Client: The target is a DUF2845 domain-containing protein from Pseudoalteromonas: MNNAFRRLATTLAGSVLVAASNLAYADLSLLPLPEDFTTRMTVEKKYPMVLDGFTRLSDNEVTDFYQSKLGEPLNITSDIGRFTLFYDVNGHPVRISVYQRDEWTEISAMVSAANE

The starting minibinder is: NEKLEELKALFKPLLAEIKKDKSEEAIQEFVEEIIEYIKENKITEEDFASVLFEVYEYARKHSPLSPEEMDFLSEIAKEIYKEVQKINQ

The predicted pose of the binder on its target:
């Protein structure tokens, strides 16, 4: 019996409080997304802004997409099953981690506050 | 930051339970513990965002969670985020 879990679901119904904080939103337009991107989660009120989701583009196509939108990355690092693109967009550090799965590519991104 | 490391550590049992068999009772207890920590330590939205990014990185690399398990984690993260927003009103 999950009364606390049901209270958590009831807390979701109070999403009006989320809308009241729109004035402090980080600028999501600093992070382009593929047209078919499905967002799973965002934290976007203030910097750092964090986003997670997936696209049908392959990892190479994701890289090409970001190059066409943002230009050459400042750096690219790779790890087993992941690579990360690093950008500076209008003074904001942007990290884009790319995970290729069988049918889709997962993207996690973080946009930090501007360095000034 | 000690608080951020402690909060990340509280997510690890939750990730393990999601991977195992998603016992609702166990998940509820872990989520309640995370929410209590956030309230007691007045975790900011900025700190939560940083922790969440690292939790997602850990979940994909070390658990690793499947896409369906990541969807489930994301629904839980949305619940927790609403509590963070309430505290930071």

Consultant: All structures and outcomes here are model predictions, so experiments might show different effects on binding.

Client: What happens to binding with p.Glu79Gln and p.Tyr81Arg together? In the binder's fourth helix, Glu79 touches target Leu8, and Tyr81 rests on target Met41 and Val43.

Consultant: Predicted binding deteriorates sharply, and no reliable pose emerges. A charged side chain may suit that nonpolar patch poorly, but this candidate cannot separate the two mutations.

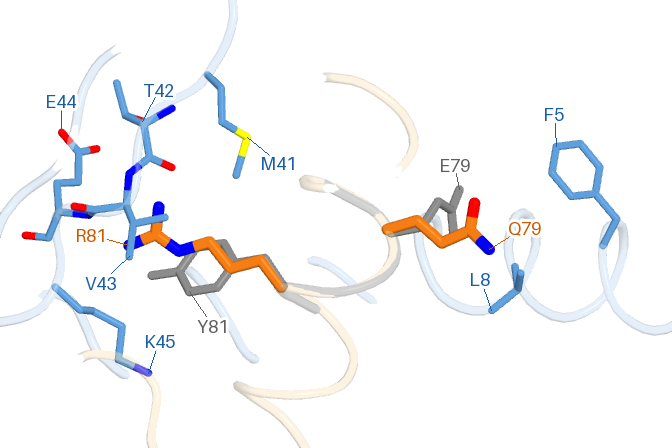
Mutations p.Glu79Gln and p.Tyr81Arg, overlaid on the earlier pose near target Leu8, Met41 and Val43, with old side chains gray, new ones orange and target residues blue. The close-ups each come from a single predicted structure, whose polar contacts are dashed; only those that persist from model to model count as bonds in the text.

Client: How does p.Glu32Pro compare with the incumbent, our best design so far? Glu32, in helix 2, has no lasting target contact.

Consultant: It is predicted to bind about as well. The pose moves, but proline makes no lasting contact either. We keep the starting design.

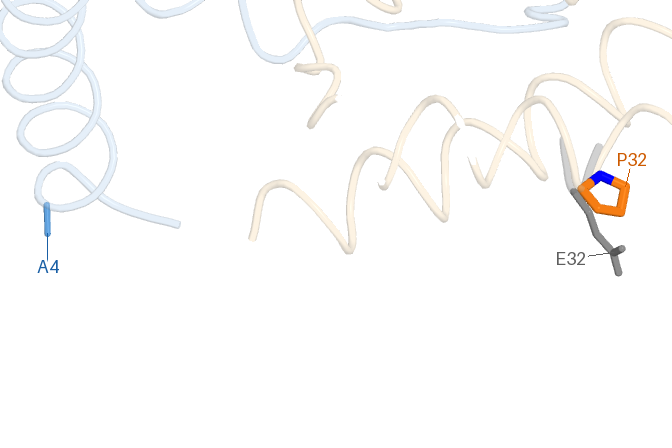
Mutation p.Glu32Pro, with target Ala4.

Client: What is the net effect of p.Lys82Arg? Lys82, in helix 4, just grazes target Thr11 and Leu12.

Consultant: No net effect is predicted, so we keep lysine. Arginine finds no stable partner, and binder Glu45 loses its salt bridge to target Lys45. Both contacts seem peripheral.

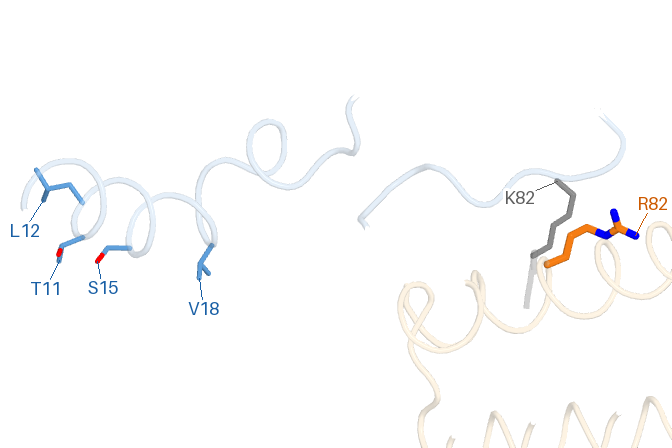
Mutation p.Lys82Arg, near target Thr11 and Leu12.

Client: Any benefit from p.Glu57Asp? Glu57, in helix 3, hydrogen-bonds to target Tyr99.

Consultant: No predicted benefit, no harm. Aspartate keeps that bond and adds a salt bridge to target Arg82. Either acid seems to suit this spot, and glutamate stays.

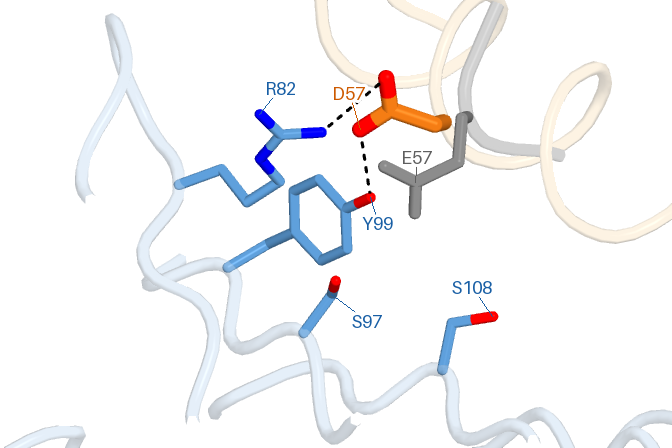
Mutation p.Glu57Asp, near target Arg82 and Tyr99.

Client: Should I prioritize p.Ala49Arg? Ala49, in helix 3, sits against target Val43 and Pro48.

Consultant: No, predicted binding falls. Arginine hydrogen-bonds to the target backbone at Glu44, Lys46 and Pro48, but the pose moves, and binder Glu45, Glu46 and Lys78 lose contacts. Its bulk probably keeps the helix from seating as before.

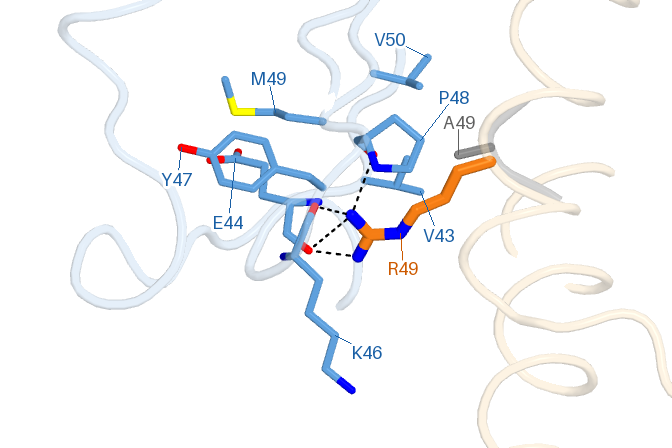
Mutation p.Ala49Arg, near target Val43, Glu44, Lys46 and Pro48.

Client: Tell me plainly whether p.Leu52Met helps or harms. Leu52, in helix 3, leans on target Met41.

Consultant: It harms predicted binding and leaves the pose uncertain. Both residues are nonpolar, so leucine's branched, less flexible shape may be what matters.

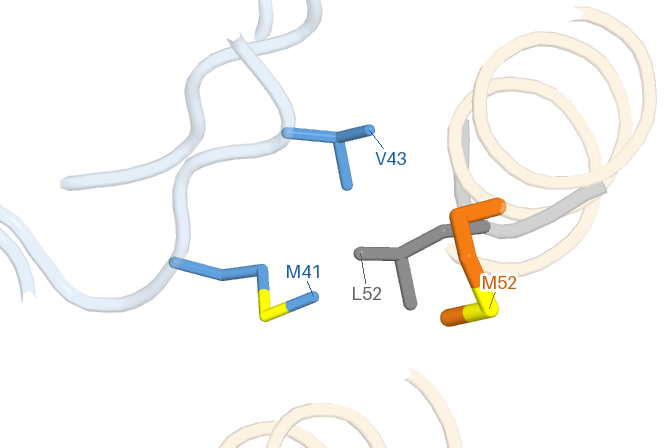
Mutation p.Leu52Met, near target Met41 and Val43.

Client: What happens with p.Ser74Gly? Ser74, in helix 4, lies against target Arg40.

Consultant: Predicted binding deteriorates greatly, with no dependable pose. Glycine removes the side chain and tends to loosen helices, and either effect could be responsible.

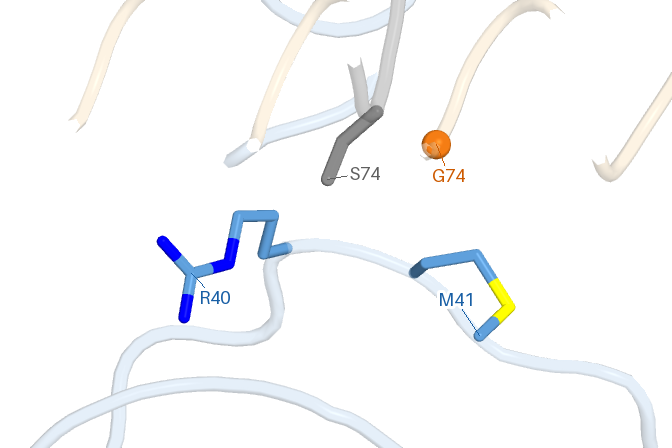
Mutation p.Ser74Gly, near target Arg40 and Met41.

Client: How does p.Glu57Leu compare with the incumbent? It replaces the acid bonded to target Tyr99.

Consultant: It is predicted to bind more weakly. Leucine touches target Ser97 instead, the pose moves, and binder Pro67, Ser74 and Lys78 lose contacts. Since aspartate is tolerated, this spot probably prefers a polar or acidic group.

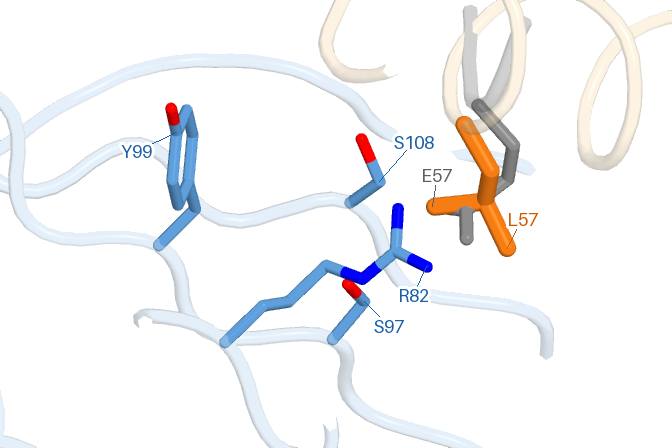
Mutation p.Glu57Leu, near target Arg82, Ser97 and Tyr99.

Client: What is the net effect of p.Tyr81Gln alone, replacing the ring on target Met41 and Val43?

Consultant: A large predicted loss, without a trustworthy pose. Changing this position is enough by itself, probably because glutamine cannot provide the ring's broad nonpolar face.

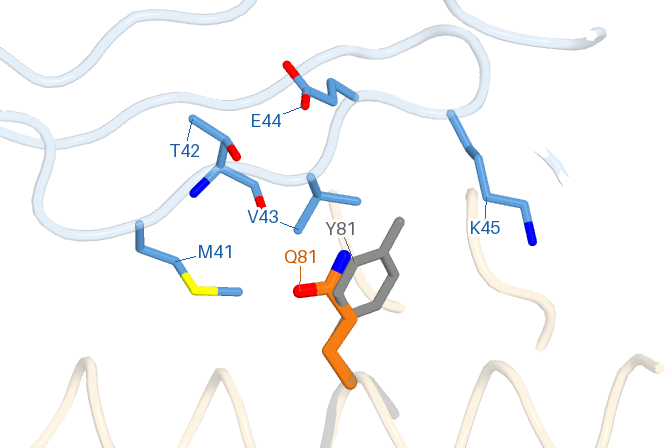
Mutation p.Tyr81Gln, overlaid on the earlier pose near target Met41 and Val43.

Client: Any benefit from p.Tyr56Pro with p.Arg60Glu, both in helix 3? Tyr56 touches target Met41 and Asp52. Arg60 forms salt bridges with target Asp52 and Glu106, touches Tyr99 and hydrogen-bonds to Ser108.

Consultant: None. The pair is a severe predicted liability, and no convincing pose results. Proline could disrupt the helix and glutamate could repel the two target acids, but their shares are unknown.

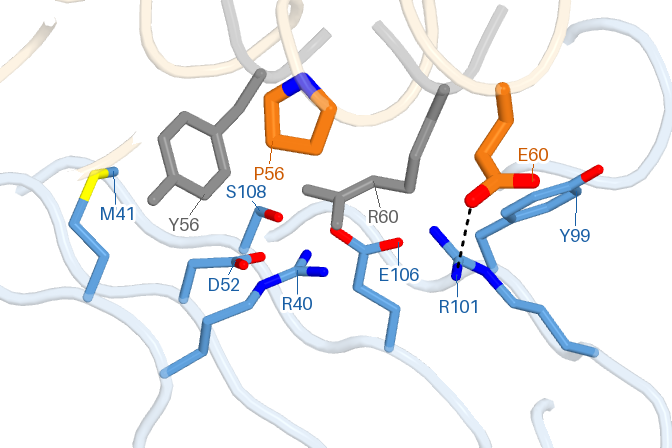
Mutations p.Tyr56Pro and p.Arg60Glu, near target Met41, Asp52 and Glu106.

Client: Should I prioritize p.Leu65Trp? Leu65, in the loop between helices 3 and 4, makes a backbone hydrogen bond to target Arg101.

Consultant: Yes, predicted binding rises, and this candidate becomes the incumbent. Tryptophan has no lasting target contact. Binder Glu57 gains a salt bridge to target Arg95, while binder Pro67 leaves target Arg101. The effect may be indirect, as the contacts don't clearly explain it.

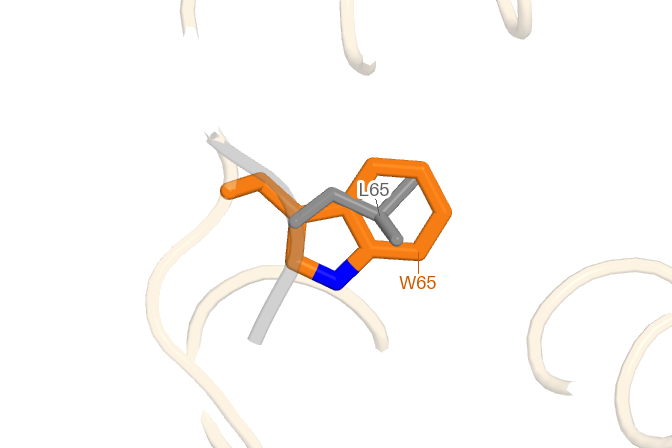
Mutation p.Leu65Trp, with no target residue close enough to draw.

Client: Does p.Tyr81Asn help or harm? Tyr81 is the residue covering target Met41 and Val43.

Consultant: It harms predicted binding badly, and the pose cannot be trusted. Like glutamine, asparagine is smaller and more polar than tyrosine, which again suggests this patch needs nonpolar cover.

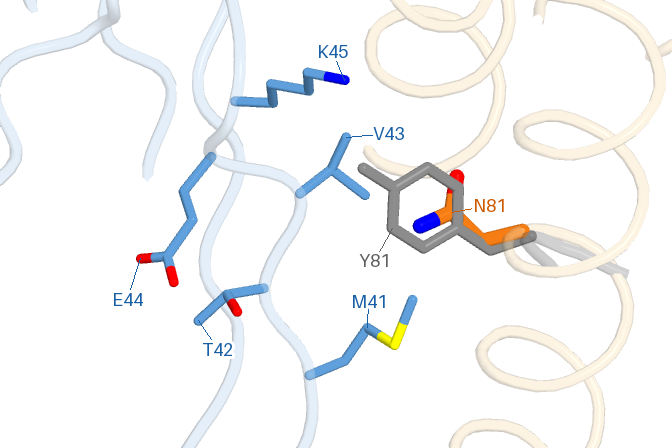
Mutation p.Tyr81Asn, overlaid on the earlier pose near target Met41 and Val43.

Client: What happens with p.Arg60Lys? In the incumbent, Arg60 pairs with target Asp52 and Glu106, contacts Tyr99 and Ser108, and lies near the positively charged Arg40 and Arg101.

Consultant: Binding probably improves, so this becomes the incumbent, retaining Trp65. Lysine keeps both salt bridges and adds backbone hydrogen bonds with target Arg101 and Ile107. Its charge is no longer close to Arg101's, and binder Glu57 trades target Arg95 for Tyr99. The slimmer cation may fit this crowded site better.

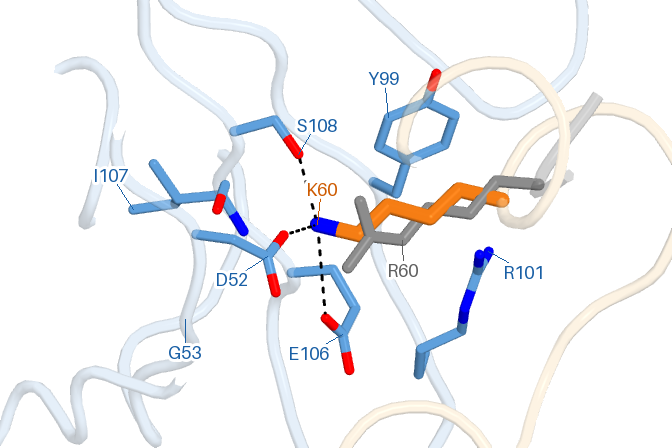
Mutation p.Arg60Lys, near target Asp52, Arg101, Glu106 and Ile107.

Client: How does p.Lys60Leu compare with the incumbent? It replaces the lysine bridging target Asp52 and Glu106.

Consultant: It is predicted to bind far more weakly. Leucine still touches target Tyr99 and Glu106, but the position's salt bridges and hydrogen bonds vanish. Packing alone apparently cannot replace the positive charge.

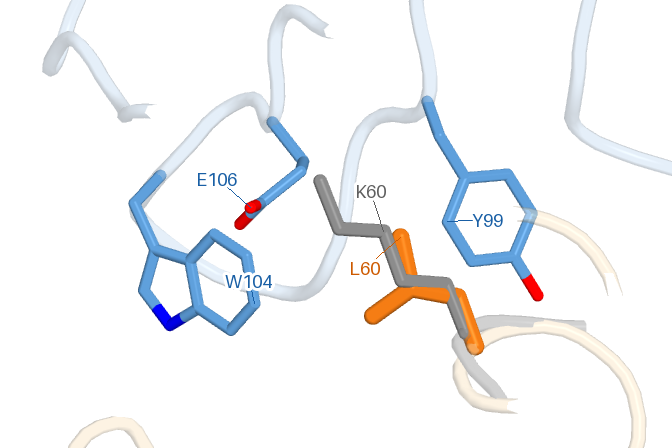
Mutation p.Lys60Leu, with the old binder overlaid on the new pose near target Tyr99 and Glu106.

Client: What is the net effect of p.Glu57Phe with p.Lys60Gln? Glu57 now pairs with target Arg82 and hydrogen-bonds to Ser97 and Tyr99, while Lys60 holds the two target acids.

Consultant: A large predicted loss, with no credible pose. Both charges disappear, echoing the separate leucine candidates, though neither mutation can be singled out here.

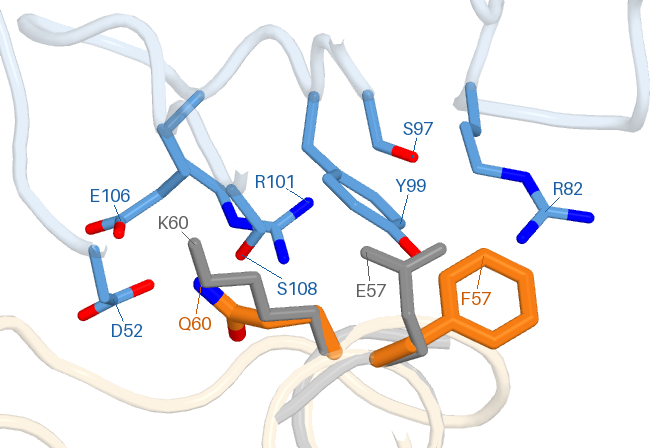
Mutations p.Glu57Phe and p.Lys60Gln, overlaid on the earlier pose near target Asp52, Arg82, Tyr99 and Glu106.

Client: Any benefit from p.Glu25Pro with p.Pro67His? Glu25, in helix 2, has no lasting target contact, and Pro67, early in helix 4, only brushes target Arg40.

Consultant: Yes, a predicted benefit, and both are kept. Pro25 stays off the interface, while His67 rests on target Phe54 and Trp104 and hydrogen-bonds to Glu106. Binder Glu54 gains a salt bridge to target Arg95, and binder Glu57 changes partners. Histidine's ring plausibly suits those aromatic neighbors, but neither mutation is tested alone.

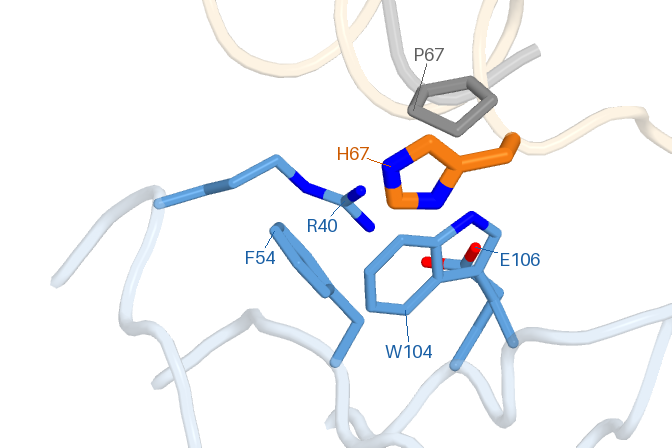
Mutation p.Pro67His, near target Phe54, Trp104 and Glu106.

Client: Which design is best overall?

Consultant: That last candidate, carrying p.Glu25Pro, p.Arg60Lys, p.Leu65Trp and p.Pro67His. It has a confidently modelled interface and is predicted to bind far better than the starting design: NEKLEELKALFKPLLAEIKKDKSEPAIQEFVEEIIEYIKENKITEEDFASVLFEVYEYAKKHSPWSHEEMDFLSEIAKEIYKEVQKINQ

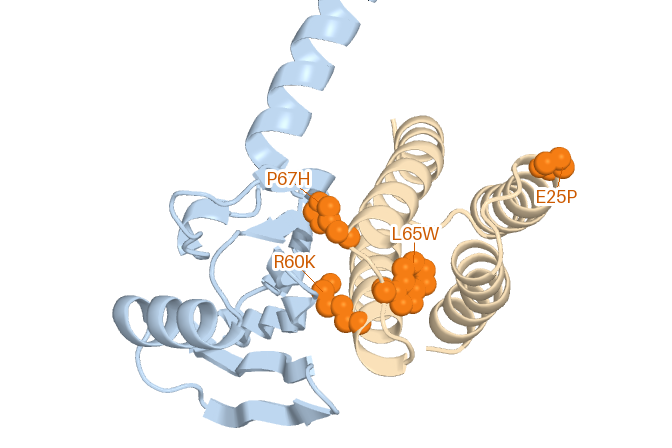
The final complex, with the target pale blue, the binder pale orange and the mutated side chains as orange spheres.

Client: What does this target want from a binder?

Consultant: The predictions favor helices 3 and 4 lying across its strands. Target Met41 and Val43 call for nonpolar cover, supplied by binder Phe48, Leu52 and Tyr81, with a small Ala49 alongside. Binder Phe53 spans target Val50 and Met110, though it is never varied.

On the polar side, they favor a positive charge at binder position 60, lysine over arginine, facing target Asp52 and Glu106, and an acid at 57 near target Arg82 and Arg95. Ser74 is worth keeping against target Arg40. Trp65 is favored for unclear reasons, and His67 with Pro25 as a pair.

They argue against smaller polar residues at 81, arginine at 49, methionine at 52, glycine at 74, and leucine in place of the charges at 57 or 60.